A lone tyrosine, set in a β-strand among aliphatic and charged neighbours, is the only aromatic residue in the site considered here. The site belongs to a gamma-glutamylcyclotransferase from Paenibacillaceae, and the binder is a nanobody of 114 residues.

Target sequence: MISVFVYGTLLTGEANHGVAEPYLDAAAPGAVRGVLVDNGDYPALLIGKAAESDPEAIVYGEWLTISIEGLLAMDELEQYYGPGDLRNDYERVRITDVDGTRSGWVYIWSETRGCPPIRSGSWRER

Starting binder: QVQLVESGGGLVQVGGSLRLSCVVSGSISGNYILGWYRQAPGKRREMVADIFTVGFALYAGSVKGRFTISRDNAKKTSYLQMNNVKPEDTGVYYCRLLDYRIYWGQGTQVTVSS

This is the structural model for those sequences.
């Protein structure tokens, strides 16, 4: 089983959760360091250097435990075709929860694309 | 049904101490984040502190070193120990539980007077 941190439309109760649901073993709340930005219909996470404008920022979301088929379904939704592929919309990278106890995959942007921040760090509380 | 009940609010003098409690009732299992948020009149609600099931805590910069969040998982209770309080700490303090859903308590008033 594979762990993925989600923070937007893939969250339990959000518009695209159904993409993950057939492959989902477990979901649990979590948080990562990063900046969340709002593209209108969906958010994006920036981490590391891309989030240096607010290095203390926290993004709240869920750790999904899914099958490999679920990961591939999420890759299709996020338009991720593999490491370094120029067609990628989101990149898929490794991340660790702020509590230090959980690690897995997350979908990110490398820059804000002019989108405003979600200051709460929470898509549900935007 | 999960419910959150805050207690311990009231009047406290500048530099004094106050301890807030939040009791979770109903069935809840697994990992969940307990937190304290506050709202002053005319301002948006802001995070004060969060505590994870494993005991890892996060604090707003404005309260670091003065406030301490803790939890007793057996009693399903979180505590906010407020020390060296300042006038800007005045507001309604809300308990929050985050799991697959967000639950809020009704709030407890804290008023810091000189």

All structures and binding effects below are inferred by computation, and none is an experimental observation. Each design makes changes to the template, meaning the best binder so far, and is compared with it. The changes fall in the binder's three recognition loops, CDR1, CDR2 and CDR3.

## Design 1: positions 52 and 100

The short version for asparagine in place of both Phe52 in CDR2 and Tyr100 in CDR3: predicted binding is worse. Two aromatic rings give way to small amides, but neither this binder nor the starting one can be placed reliably on the target, so contacts cannot explain the result.

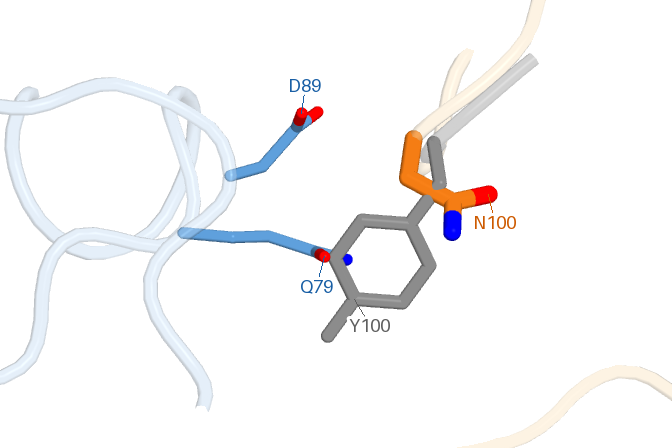
Asparagine in place of binder Tyr100 near target Gln79 and Asp89, with the old binder overlaid on the new pose, the old side chain gray, the new one orange and target residues blue. Only one of the repeated predictions is pictured each time, with dashes for its possible hydrogen bonds; the description keeps to bonds found in a majority of the models.

## Design 2: positions 96 and 99

Assuming the binder acquires isoleucine in place of Arg96 and valine in place of Asp99, the complex is expected to be less stable. CDR3 trades two charges for branched hydrocarbons, and the binding geometry remains unsettled. Neither change is kept.

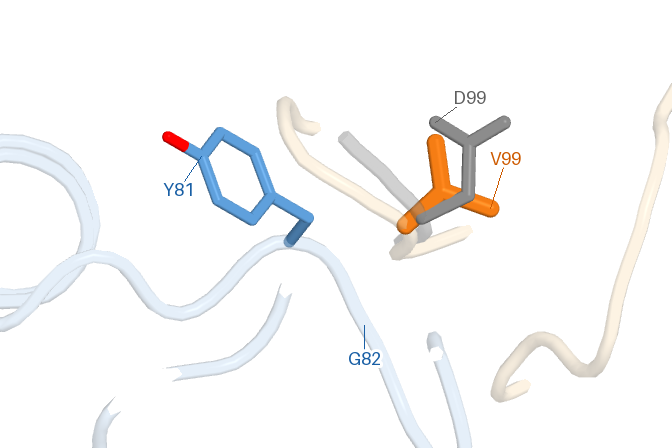
Valine in place of binder Asp99, overlaid near target Tyr81 and Gly82.

## Design 3: positions 50 and 99

As a result of glutamate in place of Asp50 and arginine in place of Asp99, predicted affinity drops. The first lengthens an acid in CDR2 and the second reverses a charge in CDR3. With no trustworthy complex to inspect, the cause stays open.

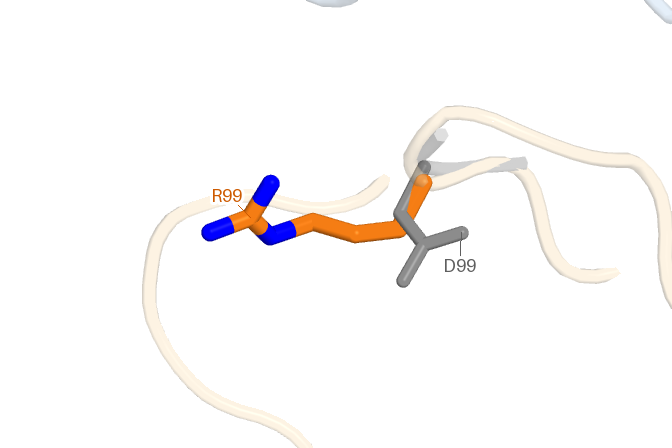
Arginine in place of binder Asp99, overlaid, with no target residue near enough to draw.

## Design 4: positions 31 and 33

The computed binding call for tyrosine in place of Asn31 and asparagine in place of Ile33 is a loss. CDR1 gains a ring and gives up an aliphatic side chain, without finding a definite position on the target. The pair is discarded.

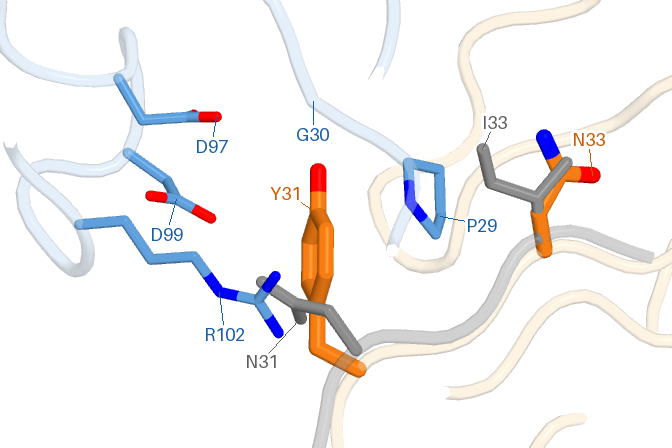
Tyrosine in place of binder Asn31 and asparagine in place of Ile33, overlaid near target Pro29, Gly30 and Arg102.

## Design 5: positions 56 and 58

With tyrosine in place of Phe56 and isoleucine in place of Leu58, the binder is predicted to hold the target less firmly. These CDR2 changes only add a hydroxyl and move a branch point, and the docking is too uncertain to explain their cost. The starting binder is still the template.

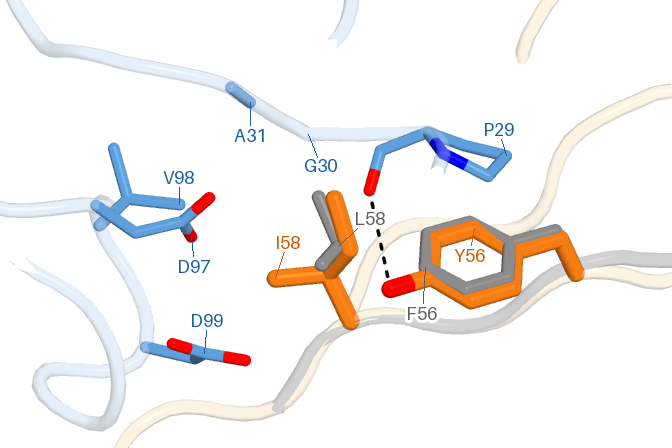
Tyrosine in place of binder Phe56 and isoleucine in place of Leu58, overlaid near target Ala31, Val98 and Asp99.

## Design 6: position 100

In terms of predicted binding, threonine in place of Tyr100 makes the binder far superior to the template. A well-defined complex now appears. In CDR3, Thr100 rests against target Thr12, Ala27 and Glu62 and makes a backbone hydrogen bond to target Arg124. A compact, partly polar side chain plausibly fits where the long phenolic ring cannot. This design becomes the template.

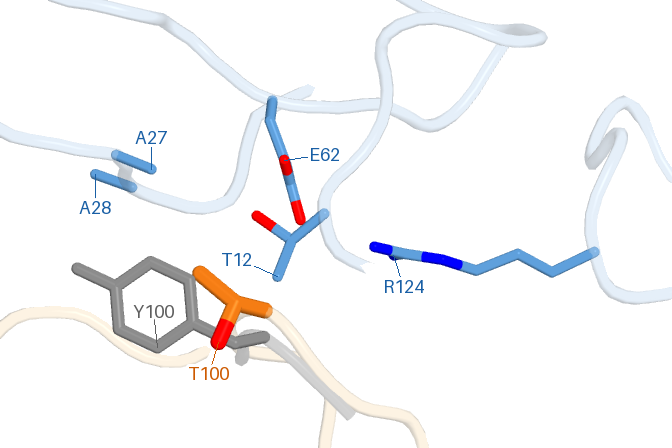
Threonine in place of binder Tyr100, with target Thr12, Ala27, Glu62 and Arg124.

## Design 7: positions 56 and 58

The short version for leucine in place of Phe56 and valine in place of Leu58: much worse binding is expected. In the template, Phe56 lies against target Val98 and Asp99, and Leu58 meets target Ile58. Both replacements are hydrophobic but smaller, and the complex loses its definition, perhaps because CDR2 no longer reaches this patch. The template stands.

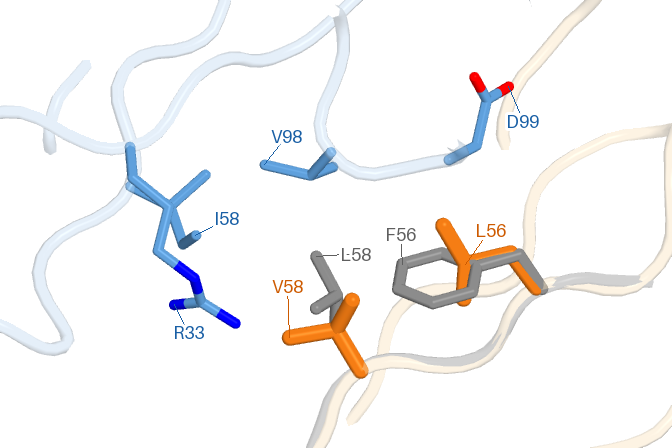
Leucine in place of binder Phe56 and valine in place of Leu58, overlaid near target Ile58, Val98 and Asp99.

## Design 8: position 99

Assuming the binder acquires leucine in place of Asp99, the modelled complex is far less stable. The template's aspartate sits against target Pro29, seemingly a good partner for leucine, yet the new binder has no reliable placement. This part of CDR3 may lack room for a bulky nonpolar group. The aspartate stays.

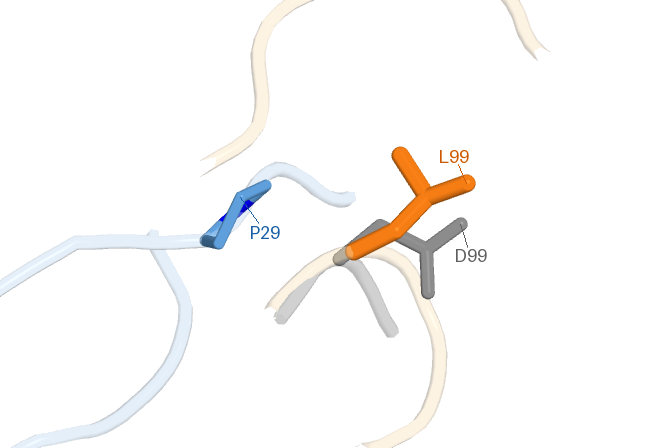
Leucine in place of binder Asp99, overlaid near target Pro29.

## Design 9: positions 52 and 100

As a result of histidine in place of Phe52 and leucine in place of Thr100, predicted affinity falls sharply. The template's Phe52 covers target Ala31, Val98 and Asp99. Histidine offers that surface a more polar ring, while leucine may crowd the space beside target Thr12 and Glu62. Either could explain why no clear complex forms, and both are dropped.

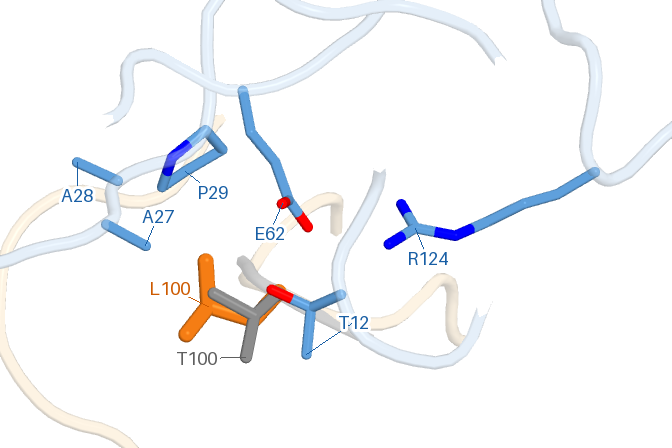
Leucine in place of binder Thr100, with target Thr12, Ala27, Glu62 and Arg124.

## Design 10: positions 100 and 102

The computed binding call for glutamate in place of Thr100 and tyrosine in place of Ile102 is a large loss. The template's Ile102, in CDR3, leans on target Arg124 and Glu125, where tyrosine may be too large. The new glutamate could also be repelled by target Glu62. Both ideas are tentative, since this binder's orientation is uncertain. The template is unchanged.

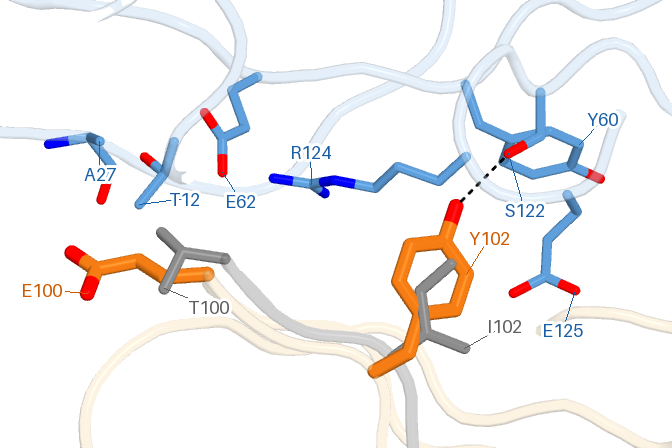
Glutamate in place of binder Thr100 and tyrosine in place of Ile102, with target Glu62, Arg124 and Glu125.

## Design 11: positions 31 and 99

With aspartate in place of Asn31 and serine in place of Asp99, the binder is predicted to hold the target much more firmly. Where Asn31 only grazes target Pro29, Asp31 forms a salt bridge with target Arg102. Ser99 eases away from target Pro29, just brushing it and target Glu62 and Arg124. Elsewhere, binder Trp104 gains a hydrogen bond to target Glu125. The charge pair is an attractive explanation, but this design cannot separate the two changes. Both enter the template.

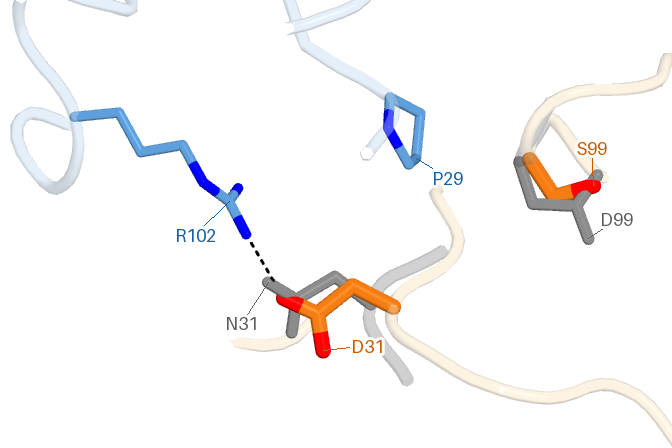
Aspartate in place of binder Asn31 and serine in place of Asp99, with target Pro29 and Arg102.

## Design 12: position 99

In terms of expected binding, glycine in place of Ser99 makes the binder inferior to the template. Glycine keeps the same glancing contacts, but neighbouring Thr100 loses its packing against target Glu62. Added backbone freedom may loosen CDR3, so the smallest residue need not fit best. Serine is retained.

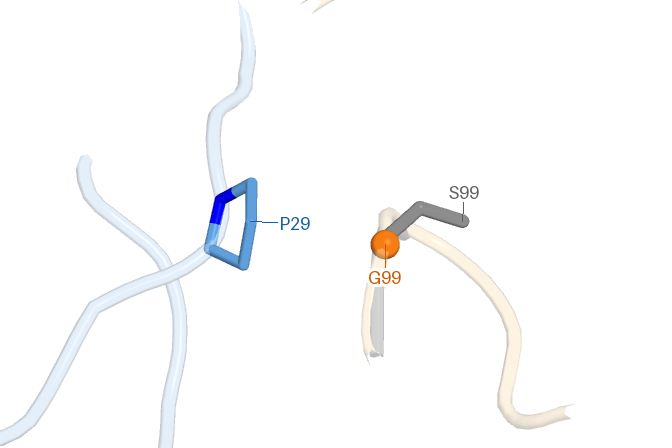
Glycine in place of binder Ser99, with target Pro29.

## Design 13: positions 56 and 99

The short version for isoleucine in place of Phe56 and valine in place of Ser99: predicted binding is much worse. The flat ring against target Val98 and Asp99 disappears, and a branched side chain arrives where serine scarcely meets the target. No dependable complex remains, possibly through lost packing, crowding or both. Neither change carries forward.

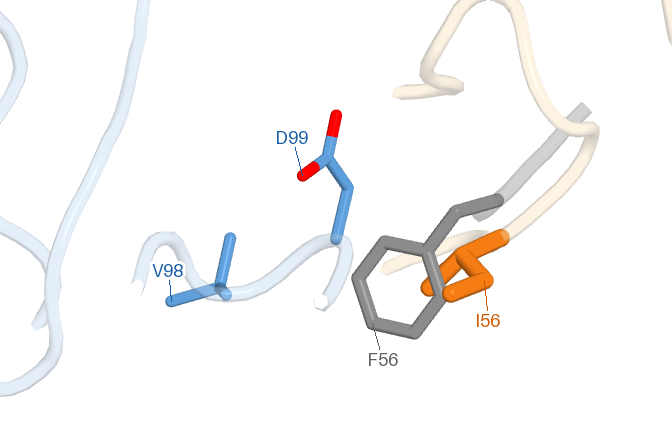
Isoleucine in place of binder Phe56, with target Val98 and Asp99.

## Design 14: positions 54 and 102

Assuming the binder acquires serine in place of Val54 and valine in place of Ile102, the complex is predicted to be more stable. In CDR2, valine's packing against target Asp99 and Thr101 gives way to a hydrogen bond from serine to that aspartate, and a hydroxyl is a natural partner for a carboxylate. The shorter Val102 keeps contact with target Glu125 but lets go of Arg124. The changes join the template together, their separate effects unknown.

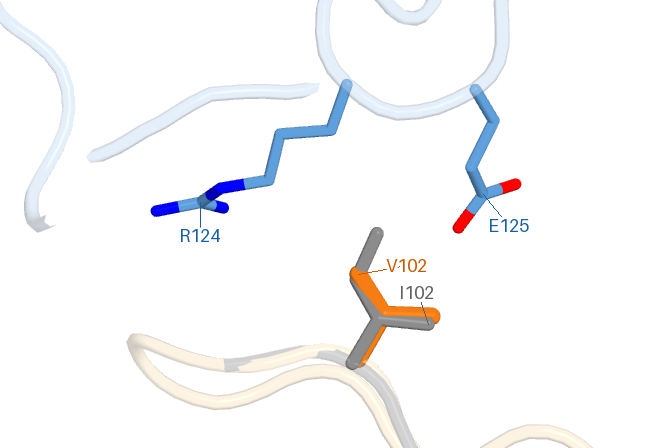
Valine in place of binder Ile102, with target Arg124 and Glu125.

## Design 15: position 31

As a result of leucine in place of Asp31, much of the predicted affinity is lost. Leucine cannot pair with target Arg102 and merely skims target Pro29. Binder Ser54 also loses its hydrogen bond to target Asp99, and binder Trp104 its packing against target Glu125. This suggests that the salt bridge helps seat the whole binder. Asp31 stays.

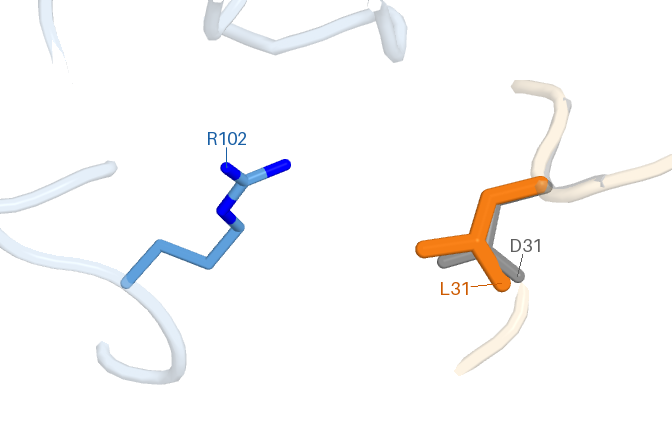
Leucine in place of binder Asp31, with target Arg102.

## Design 16: position 98

The computed binding call for tyrosine in place of Leu98 is a gain. This CDR3 leucine contacts target Pro29 and Tyr60. Tyrosine keeps both, extends to target Gly61 and Arg124, and hydrogen bonds to that arginine and to the target backbone at Tyr60 and Gly61. A ring tipped with a hydroxyl seems suited to this mix of nonpolar surface and polar groups.

Nearby, binder Asp31 settles against target Pro29, and binder Ser99 gains a backbone hydrogen bond to target Arg124. These additions apparently outweigh the packing lost by binder Thr100 with target Ala27 and Glu62, and by binder Trp104 with target Glu125. This is the new template.

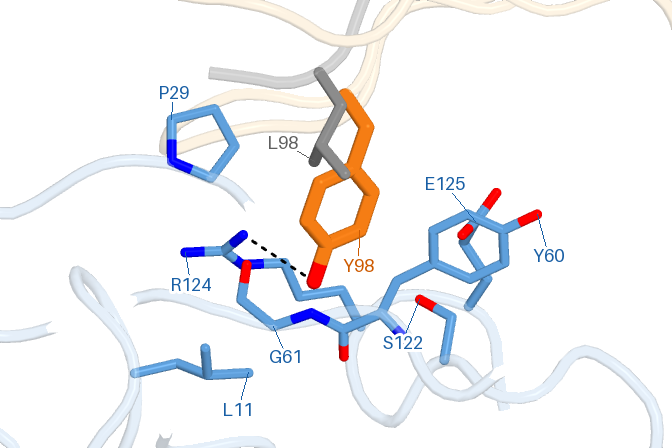
Tyrosine in place of binder Leu98, with target Pro29, Tyr60, Gly61 and Arg124.

## Design 17: positions 56 and 98

With asparagine in place of Phe56 and serine in place of Tyr98, the binder is expected to hold the target far less firmly. Asn56 touches target Asp99 and hydrogen bonds to its side chain and backbone, but misses target Val98. Ser98 keeps only a faint contact with target Pro29, and binder Val102 loses a contact with target Arg124 that the template has regained. The new hydrogen bonds apparently cannot make up for the two rings, and the template stands.

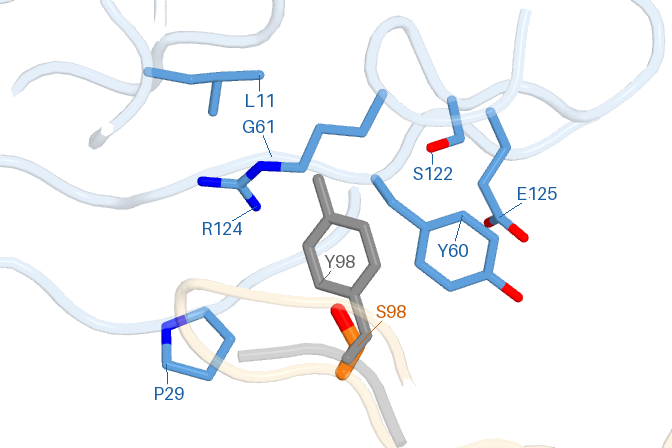
Serine in place of binder Tyr98, with target Pro29, Tyr60, Gly61 and Arg124.

## What the target wants

Design 16 is the best overall, with far better predicted binding than the start. It carries Asp31, Ser54, Tyr98, Ser99, Thr100 and Val102.

Final binder: QVQLVESGGGLVQVGGSLRLSCVVSGSISGDYILGWYRQAPGKRREMVADIFTSGFALYAGSVKGRFTISRDNAKKTSYLQMNNVKPEDTGVYYCRLYSTRVYWGQGTQVTVSS

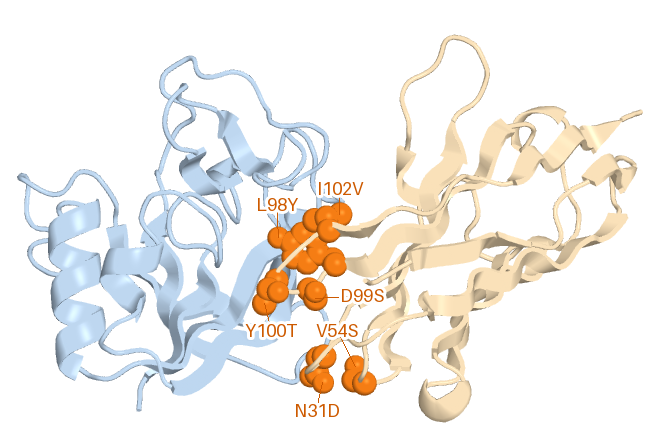
The whole final complex, with the target pale blue, the binder pale orange and the side chains that differ from the start as orange spheres.

The predictions favor a binder that surrounds the site's lone tyrosine, target Tyr60. Binder Tyr98 supplies both packing and hydrogen bonds there, framework Tyr37 and CDR2 Asp50 add hydrogen bonds, and binder Arg96 lies against it while forming a salt bridge with target Glu125. Further along CDR3, compact residues are preferred: serine at 99, threonine at 100 and valine at 102.

In CDR1, the predictions favor an acid at 31 facing target Arg102, alongside Ile33 resting on target Pro29 and Gly30. In CDR2, they favor phenylalanines at 52 and 56 over target Val98, leucine at 58 against target Ile58, and a small hydrogen bond donor at 54 for target Asp99. The evidence for CDR2 and for binder positions 33, 96 and 102 comes from paired changes, so it is less certain, and Tyr37 is never varied.

In the binder, the predictions argue against bulky side chains at 99 and 100, glycine at 99, a hydrocarbon in place of the acid at 31, and giving up the aromatic packing at 52, 56 and 98.